# Nanobody design against the glycerol operon regulatory protein

Target, the glycerol operon regulatory protein (possibly one domain of it): MRSVDRAVSVLEILARLGEAGVTEIAVELGVHKSTAFRLLGVLENRGLVAQTKDRGKYHLGAGVLRLAGRRPCASTSRRRASRSAGSSPTSWVRR

Starting nanobody (numbered sequentially, not by an antibody scheme): QVQLQESGGGLVQPGGSLRLSCAASGSIADIFRMGWYRQPPGKQREWVATIFLNGRTEYADSVKGRFAISRDNAKNTVYLQMNDLKPEDTAVYYCNAPTEDGDSWGQGTQVTVSS

Predicted starting complex, target first:
Amino acid sequence: MRSVDRAVSVLEILARLGEAGVTEIAVELGVHKSTAFRLLGVLENRGLVAQTKDRGKYHLGAGVLRLAGRRPCASTSRRRASRSAGSSPTSWVRR
Amino acid sequence: QVQLQESGGGLVQPGGSLRLSCAASGSIADIFRMGWYRQPPGKQREWVATIFLNGRTEYADSVKGRFAISRDNAKNTVYLQMNDLKPEDTAVYYCNAPTEDGDSWGQGTQVTVSS
Repeated sequence: MRSVDRAVSVLEILARLGEAGVTEIAVELGVHKSTAFRLLGVLENRGLVAQTKDRGKYHLGAGVLRLAGRRPCASTSRRRASRSAGSSPTSWVRR
Repeated sequence: QVQLQESGGGLVQPGGSLRLSCAASGSIADIFRMGWYRQPPGKQREWVATIFLNGRTEYADSVKGRFAISRDNAKNTVYLQMNDLKPEDTAVYYCNAPTEDGDSWGQGTQVTVSS
């Protein structure tokens, strides 16, 4: 499953760096530039990365936002109580 | 490296149509995206449209609904159908494909929309 692992790594590298060129991605992955180029092409075809023409660098594409939008937001607790003070619970506890 | 040659440009009246062709020197079946750009007189080159290997297309806002990009892998050719042309569409149109060392560009074809 090396190709799948490498494709995921490209996404993680771009999340960390913000943007990177083919050579930078190849160095981060420890692969030849042609391999990095093919990985980026597959990801771009699916919209998971994008390249601006003027800079020649890749960044995460809108497809990542689409995938993230289907994730349930089930995390805890720490919700908005931390934002609005003066709520009942806080004043009850404090008193 | 793929070599690209554009054709199909010309003089057309406003509201008219043209179809540009971009012939590649080799197979485009494995090229993940190909695009059209244009350079209006006295301005910088600007992006027009992109087609991806899976058939997905993207367009600049200024041409959405009027232009259609397509590809024919058997002929190693990408097309730009331009409808409802306006004077501001006057430009040299370039075909583009990525390579691992940067992009390959054609020599361009002139489109002039004149009332």

Nothing here has been assayed; all structures and effects on binding are model predictions.

Candidate 1. R33→T/P98→S is made on the template, the best design so far, which here is the starting nanobody. R33 in CDR1 forms a salt bridge with target E44 and a hydrogen bond with target Q51, while P98 in CDR3 rests on target F37. With both substitutions, the binder is expected to bind far less tightly. The model cannot place it reliably. Threonine lacks arginine's charge and reach, and serine lacks proline's rigidity, so either could be responsible.

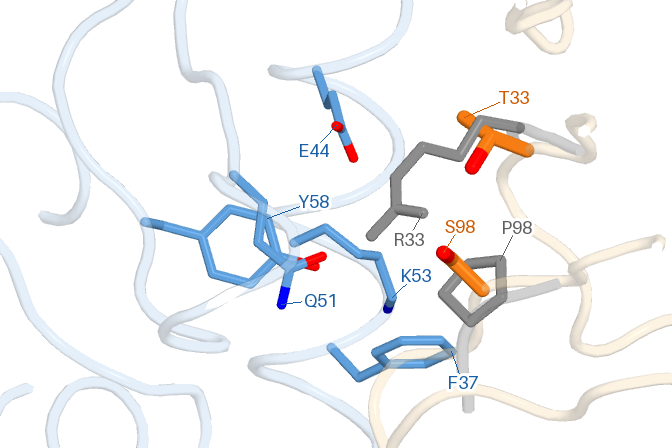
R33→T/P98→S overlaid on the template's pose near target F37, E44 and Q51, with old side chains in gray, new ones in orange and target residues in blue. Throughout, dashed lines are the polar contacts of just the one model drawn; the discussion ignores those that don't recur across predictions.

Candidate 2. L53→R changes a CDR2 residue whose backbone hydrogen-bonds to target N45. Binding to the target holds about steady, per the model, and the template stays. Arginine keeps that bond and adds no contact, probably because a main-chain interaction depends little on the side chain.

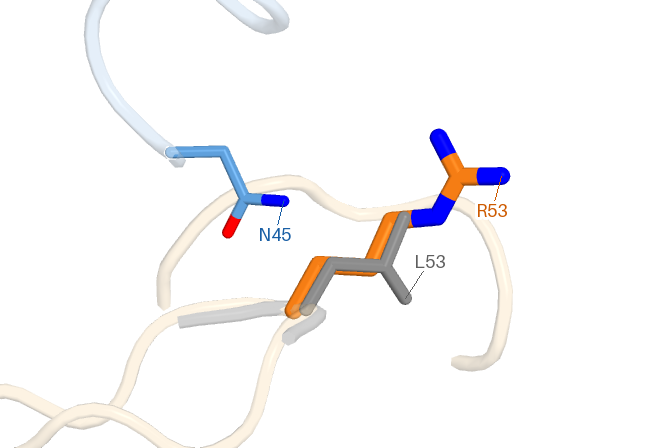
L53→R beside target N45.

Candidate 3. L53→N/P98→T alters the same CDR2 position along with the proline on target F37. Built from the template, this variant is predicted to be a much weaker binder. No dependable pose emerges. Since position 53 accepts arginine, suspicion falls on losing the proline, though the pair does not isolate it.

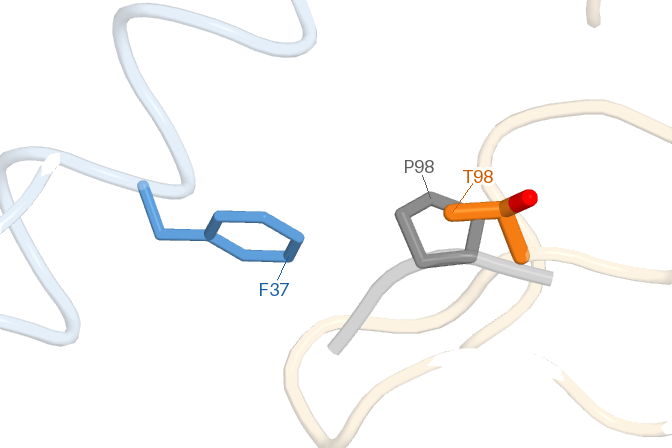
P98→T beside target F37.

Candidate 4. F32→Q/F52→I replaces two aromatic residues that lie against a target helix: F32 in CDR1 on G41 and V42, and F52 in CDR2 on E44 and N45. The variant's predicted affinity decreases, and its position on the target is uncertain. Glycine leaves an exposed patch of helix that a flat ring can cover, and neither replacement offers such a face. Their separate effects are unknown.

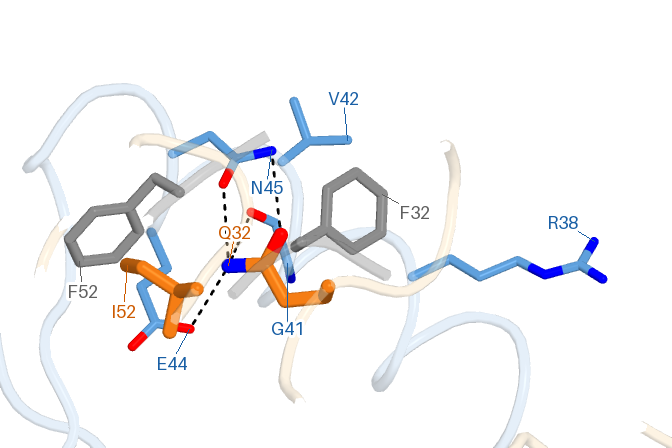
F32→Q/F52→I with target G41, V42, E44 and N45.

Candidate 5. P98→E/T99→S changes neighbors in CDR3, where the proline sits against target F37 and the threonine only grazes it. With these substitutions, the binder is expected to bind much less tightly. It has no well-defined pose. A flexible, charged glutamate seems a poor substitute for proline beside an aromatic ring, but the serine may also contribute.

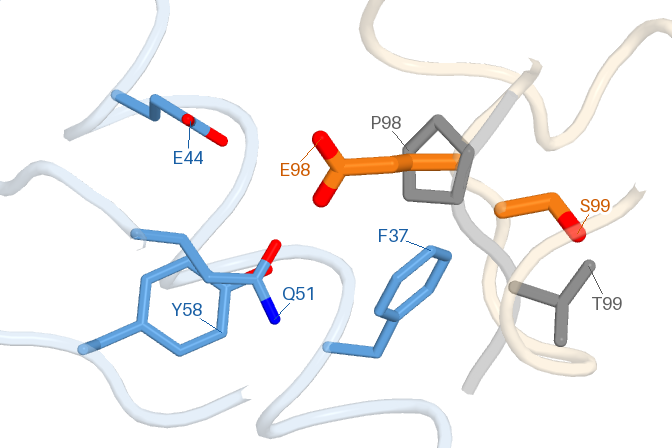
P98→E/T99→S overlaid on the template's pose near target F37, E44 and Q51.

Candidate 6. N54→Y/P98→M pairs another replacement of the proline on target F37 with one in CDR2. N54 packs against target N45 and hydrogen-bonds with it, backbone atoms on both sides taking part. Modelled binding drops sharply, leaving no trustworthy pose. Tyrosine may be too bulky for that close polar fit, and methionine, although nonpolar, cannot constrain a loop as proline does.

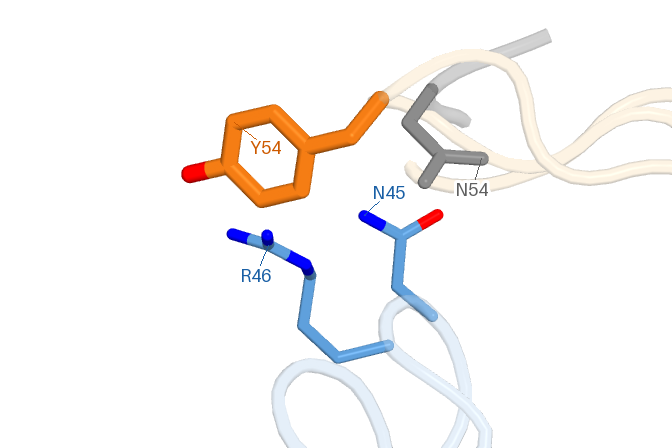
N54→Y near target N45 and R46.

Candidate 7. E100→F puts an aromatic ring in place of a CDR3 glutamate that leans on target S34 and F37. The variant is predicted to be neither stronger nor weaker, so the template stays. F100 keeps those contacts and reaches target K33, and binder F32 gains packing on target R38, but P98 comes off F37. The gains and the loss may cancel, and the charge at position 100 appears dispensable.

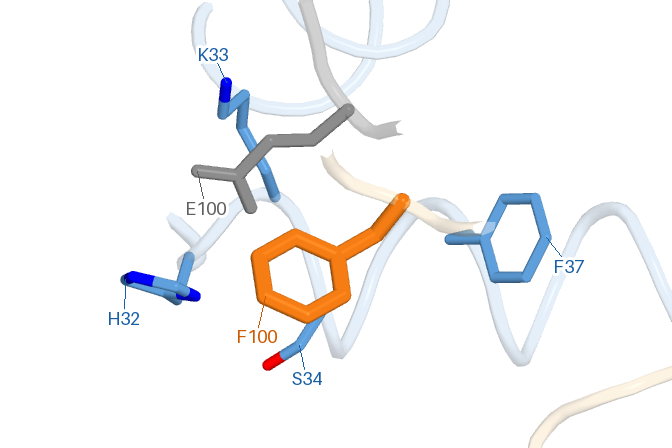
E100→F with target H32, K33, S34 and F37.

Candidate 8. R33→W/P98→F places large aromatics at the arginine that engages target E44 and Q51 and at the proline on target F37. The variant's computed affinity falls steeply, and the model finds no convincing way to dock it. Tryptophan cannot form the salt bridge, and either ring might crowd the interface.

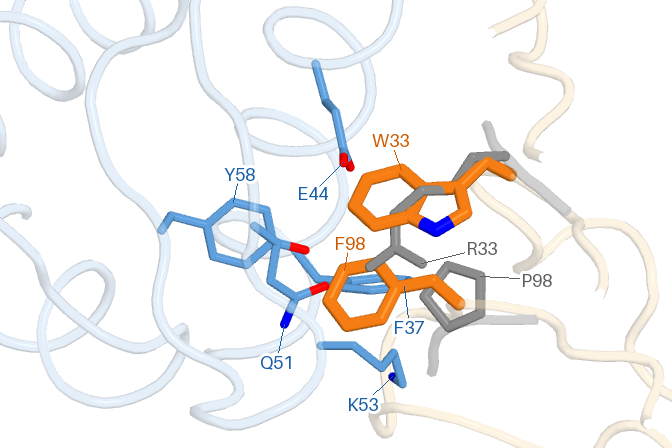
R33→W/P98→F overlaid on the template's pose near target F37, E44 and Q51.

Candidate 9. R33→K changes only the partner of target E44 and Q51, keeping its positive charge. With lysine, the binder is expected to bind more tightly, and this becomes the template. Binder K33 preserves the packing and salt bridge with E44 and the hydrogen bond to Q51. Binder N96 also gains a hydrogen bond to R55 in a target loop. Lysine's smaller tip may leave room for R55 to approach, even though their like charges end up close together.

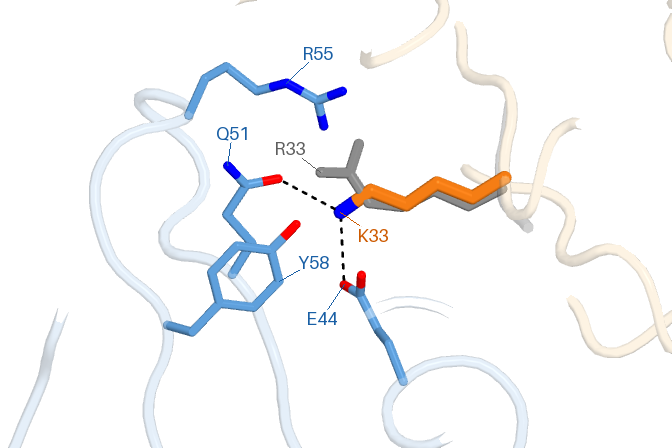
R33→K with target E44, Q51 and R55.

Candidate 10. F52→V/R56→K changes two CDR2 residues: F52 lies on target E44 and N45, and R56 hydrogen-bonds to their backbone. Binding drops a long way, per the model, and no reliable pose remains. Valine covers less surface than phenylalanine, and lysine offers fewer hydrogen-bond donors than arginine. Either loss could loosen the hold on the end of the helix.

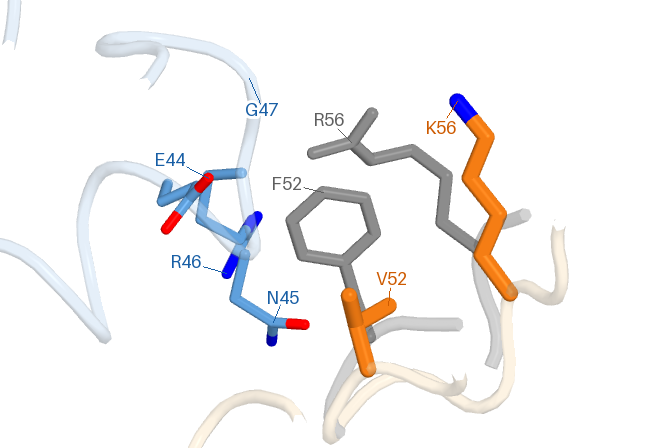
F52→V/R56→K with target E44, N45, R46 and G47.

Candidate 11. E100→D shortens the acidic side chain that touches target S34 and F37. The variant is predicted to bind about as well as the template and is not carried forward. Aspartate makes the same contacts, while binder F32 picks up packing on target V42. As with phenylalanine, position 100 seems tolerant of changes in size.

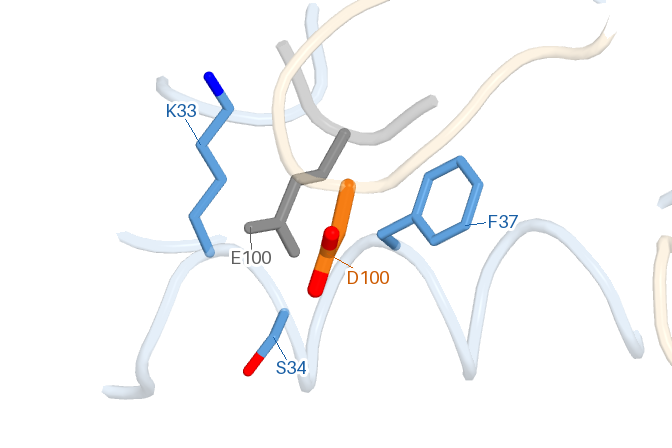
E100→D with target K33, S34 and F37.

Candidate 12. F52→N/E100→F removes the ring over target E44 and N45 and adds one beside target S34 and F37. The variant's predicted affinity decreases. F100 spreads across target H32, K33, S34 and F37, and binder D30 gains a salt bridge to target R38. However, N52 only brushes target N45, binder N54 loses its backbone hydrogen bond to that residue, and binder D101 loses its salt bridge to target K33. E100→F was neutral on the earlier template, so position 52 is the likelier cause.

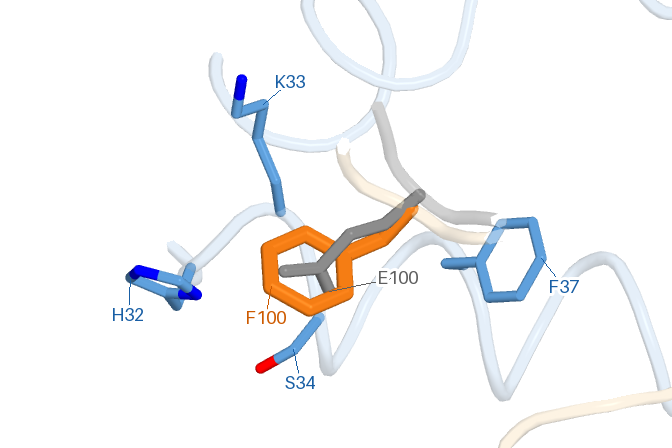
E100→F against target H32, K33, S34 and F37.

Candidate 13. F52→N alone replaces the ring on target E44 and N45, leaving E100 in place. With this substitution, the binder is expected to bind far less tightly, and its pose is unresolved. This isolates F52 as important, probably because its broad face both covers the helix and supports the neighboring CDR2 hydrogen bonds. The comparison also suggests that F100 partly cushioned the loss in candidate 12.

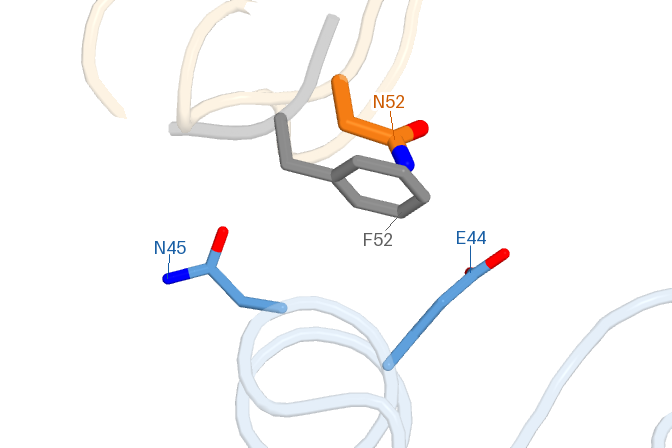
F52→N with target E44 and N45.

Candidate 14. L53→Y/E100→T changes the residue whose backbone bonds to target N45 and the glutamate on target S34 and F37. Binding rises, per the model, and both substitutions enter the template. Y53 keeps the backbone bond and adds packing on N45, while T100 touches only S34. Binder D30 now packs and forms a salt bridge with target R38, although binder D101 loses its bridge to target K33. The added ring and the new ion pair may outweigh the losses, but neither substitution can be credited separately.

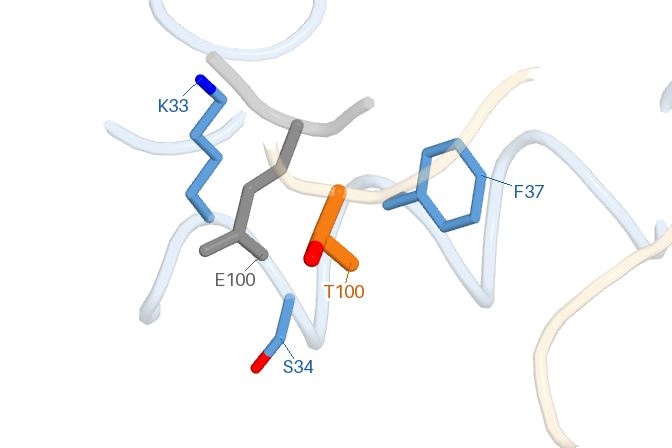
E100→T with target K33, S34 and F37.

Candidate 15. P98→E/T100→V replaces the proline on target F37 and the threonine on target S34. Built from the new template, the variant is predicted to be much the weaker binder, with no settled pose. Valine is close to threonine in shape, and position 100 has accepted varied side chains, so P98→E is the more plausible cause.

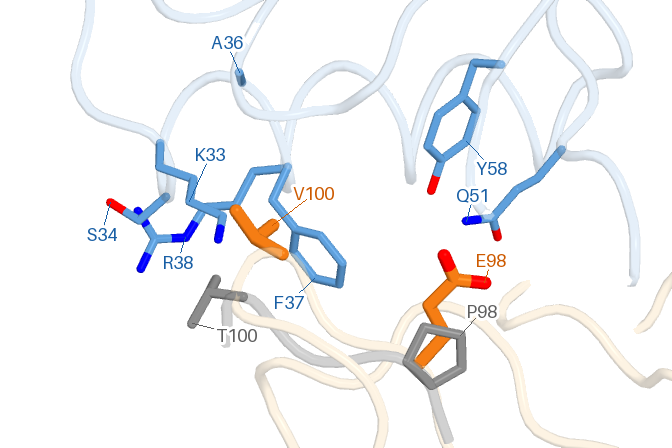
P98→E/T100→V overlaid on the template's pose near target K33, S34, F37 and R38.

Candidate 16. F32→P/N54→D alters two partners of target N45. In this template, F32 bonds to it through the backbone and also covers target F37, R38 and G41, while N54 packs and hydrogen-bonds with it. The variant's computed affinity decreases greatly, and it cannot be placed with confidence. Proline removes both the aromatic ring and the backbone NH, and aspartate loses asparagine's side-chain donor. Either could disrupt the bonding around N45.

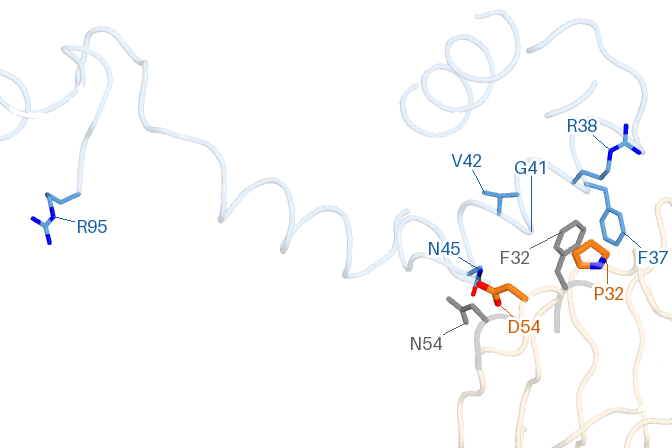
F32→P/N54→D with target F37, R38, G41, V42 and N45.

Candidate 17. P98→I exchanges the proline on target F37 for another nonpolar residue, with no other change. With isoleucine, the binder is expected to bind far less tightly, and no firm pose is found. Hydrophobicity alone therefore seems insufficient. Candidate 7 gave up this proline's F37 contact at no net predicted cost, so its main role may be to shape CDR3, which would fit every replacement tried here.

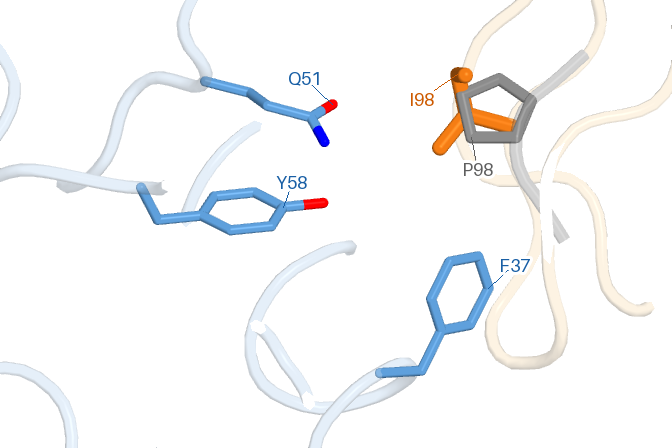
P98→I overlaid on the template's pose near target F37, Q51 and Y58.

Candidate 18. T100→P/D103→N changes the CDR3 threonine on target S34 and an aspartate with no consistent target contact. Modelled binding rises, and the variant becomes the template. P100 rests on both S34 and F37, while N103 packs on target R55 and hydrogen-bonds to its backbone. Binder K33 and N96 also gain packing on R55, and binder T50 gains a hydrogen bond to it. Proline may stiffen the loop, and asparagine can donate a hydrogen bond where aspartate's side chain cannot. The pair does not reveal which matters more.

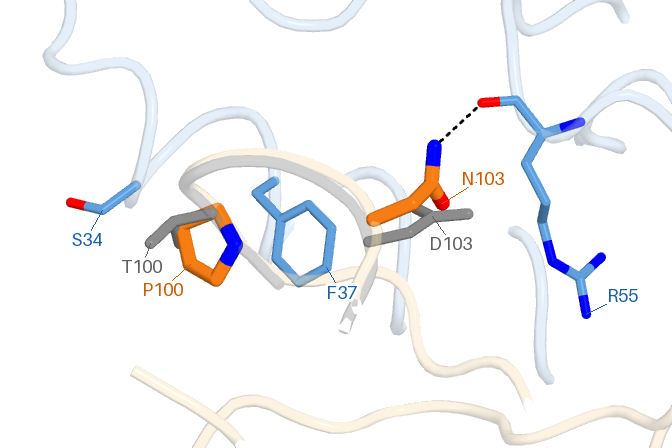
T100→P/D103→N with target S34, F37 and R55.

Candidate 19. R56→E reverses the charge of the CDR2 residue that hydrogen-bonds to the backbone of target E44. The variant is predicted to be a weaker binder than the template, which is kept. E56 makes no lasting contact and the pose shifts, so that target N45 loses its backbone bonds from binder F32 and Y53 and its packing with F52. Glutamate cannot donate to a backbone carbonyl and may be repelled by E44, which suggests that R56 helps anchor this edge of the interface.

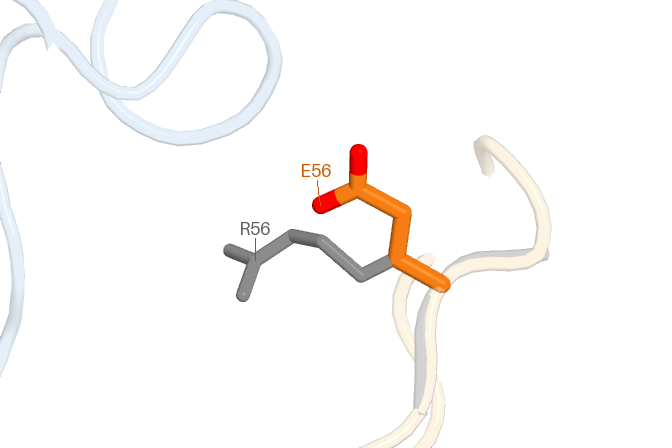
R56→E with the template overlaid on the variant's pose, with no target residue near enough to be drawn.

The best design is candidate 18, which carries R33→K/L53→Y/E100→P/D103→N relative to the start. It is predicted to bind far better than the starting nanobody, with a confidently modelled interface.

Final sequence: QVQLQESGGGLVQPGGSLRLSCAASGSIADIFKMGWYRQPPGKQREWVATIFYNGRTEYADSVKGRFAISRDNAKNTVYLQMNDLKPEDTAVYYCNAPTPDGNSWGQGTQVTVSS

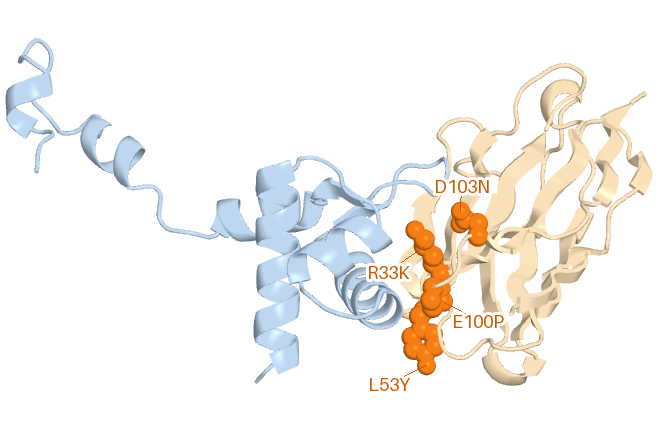
The final complex, with the target in pale blue, the binder in pale orange and side chains that differ from the start as orange spheres.

The predictions favor a binder that covers the target helix from K33 to N45 and also engages the loop bearing K53 and R55. Along the helix, they favor aromatic faces at binder positions 32 and 52, lying on target F37, R38 and G41 and on target E44 and N45, respectively. Proline at 98 and phenylalanine at 52 have the firmest support, since single substitutions at each are very costly. Target N45 is held by hydrogen bonds from the backbones of binder F32, Y53 and N54, and a donor at 56, here arginine, meets the backbone of target E44.

Charges are largely complementary in the final model. Binder position 33 does better with lysine than arginine against target E44 and Q51, and binder D30, E58 and D101 pair with target R38, K33's neighboring surface aside, as follows: D30 with R38, E58 with K53 and D101 with K33. Target R55 is surrounded by neutral hydrogen-bonding side chains from binder Y37, T50, N96 and N103, while framework W47 packs on target K53. Positions 53 and 100 offer the most freedom; tyrosine and proline occupy them in the best design, though each arrived with another substitution.

The predictions argue against replacing P98, removing the ring at 52 or putting an acid at 56. Changing F32 or N54, or removing the positive charge at 33, also looks risky, but that evidence comes only from paired substitutions.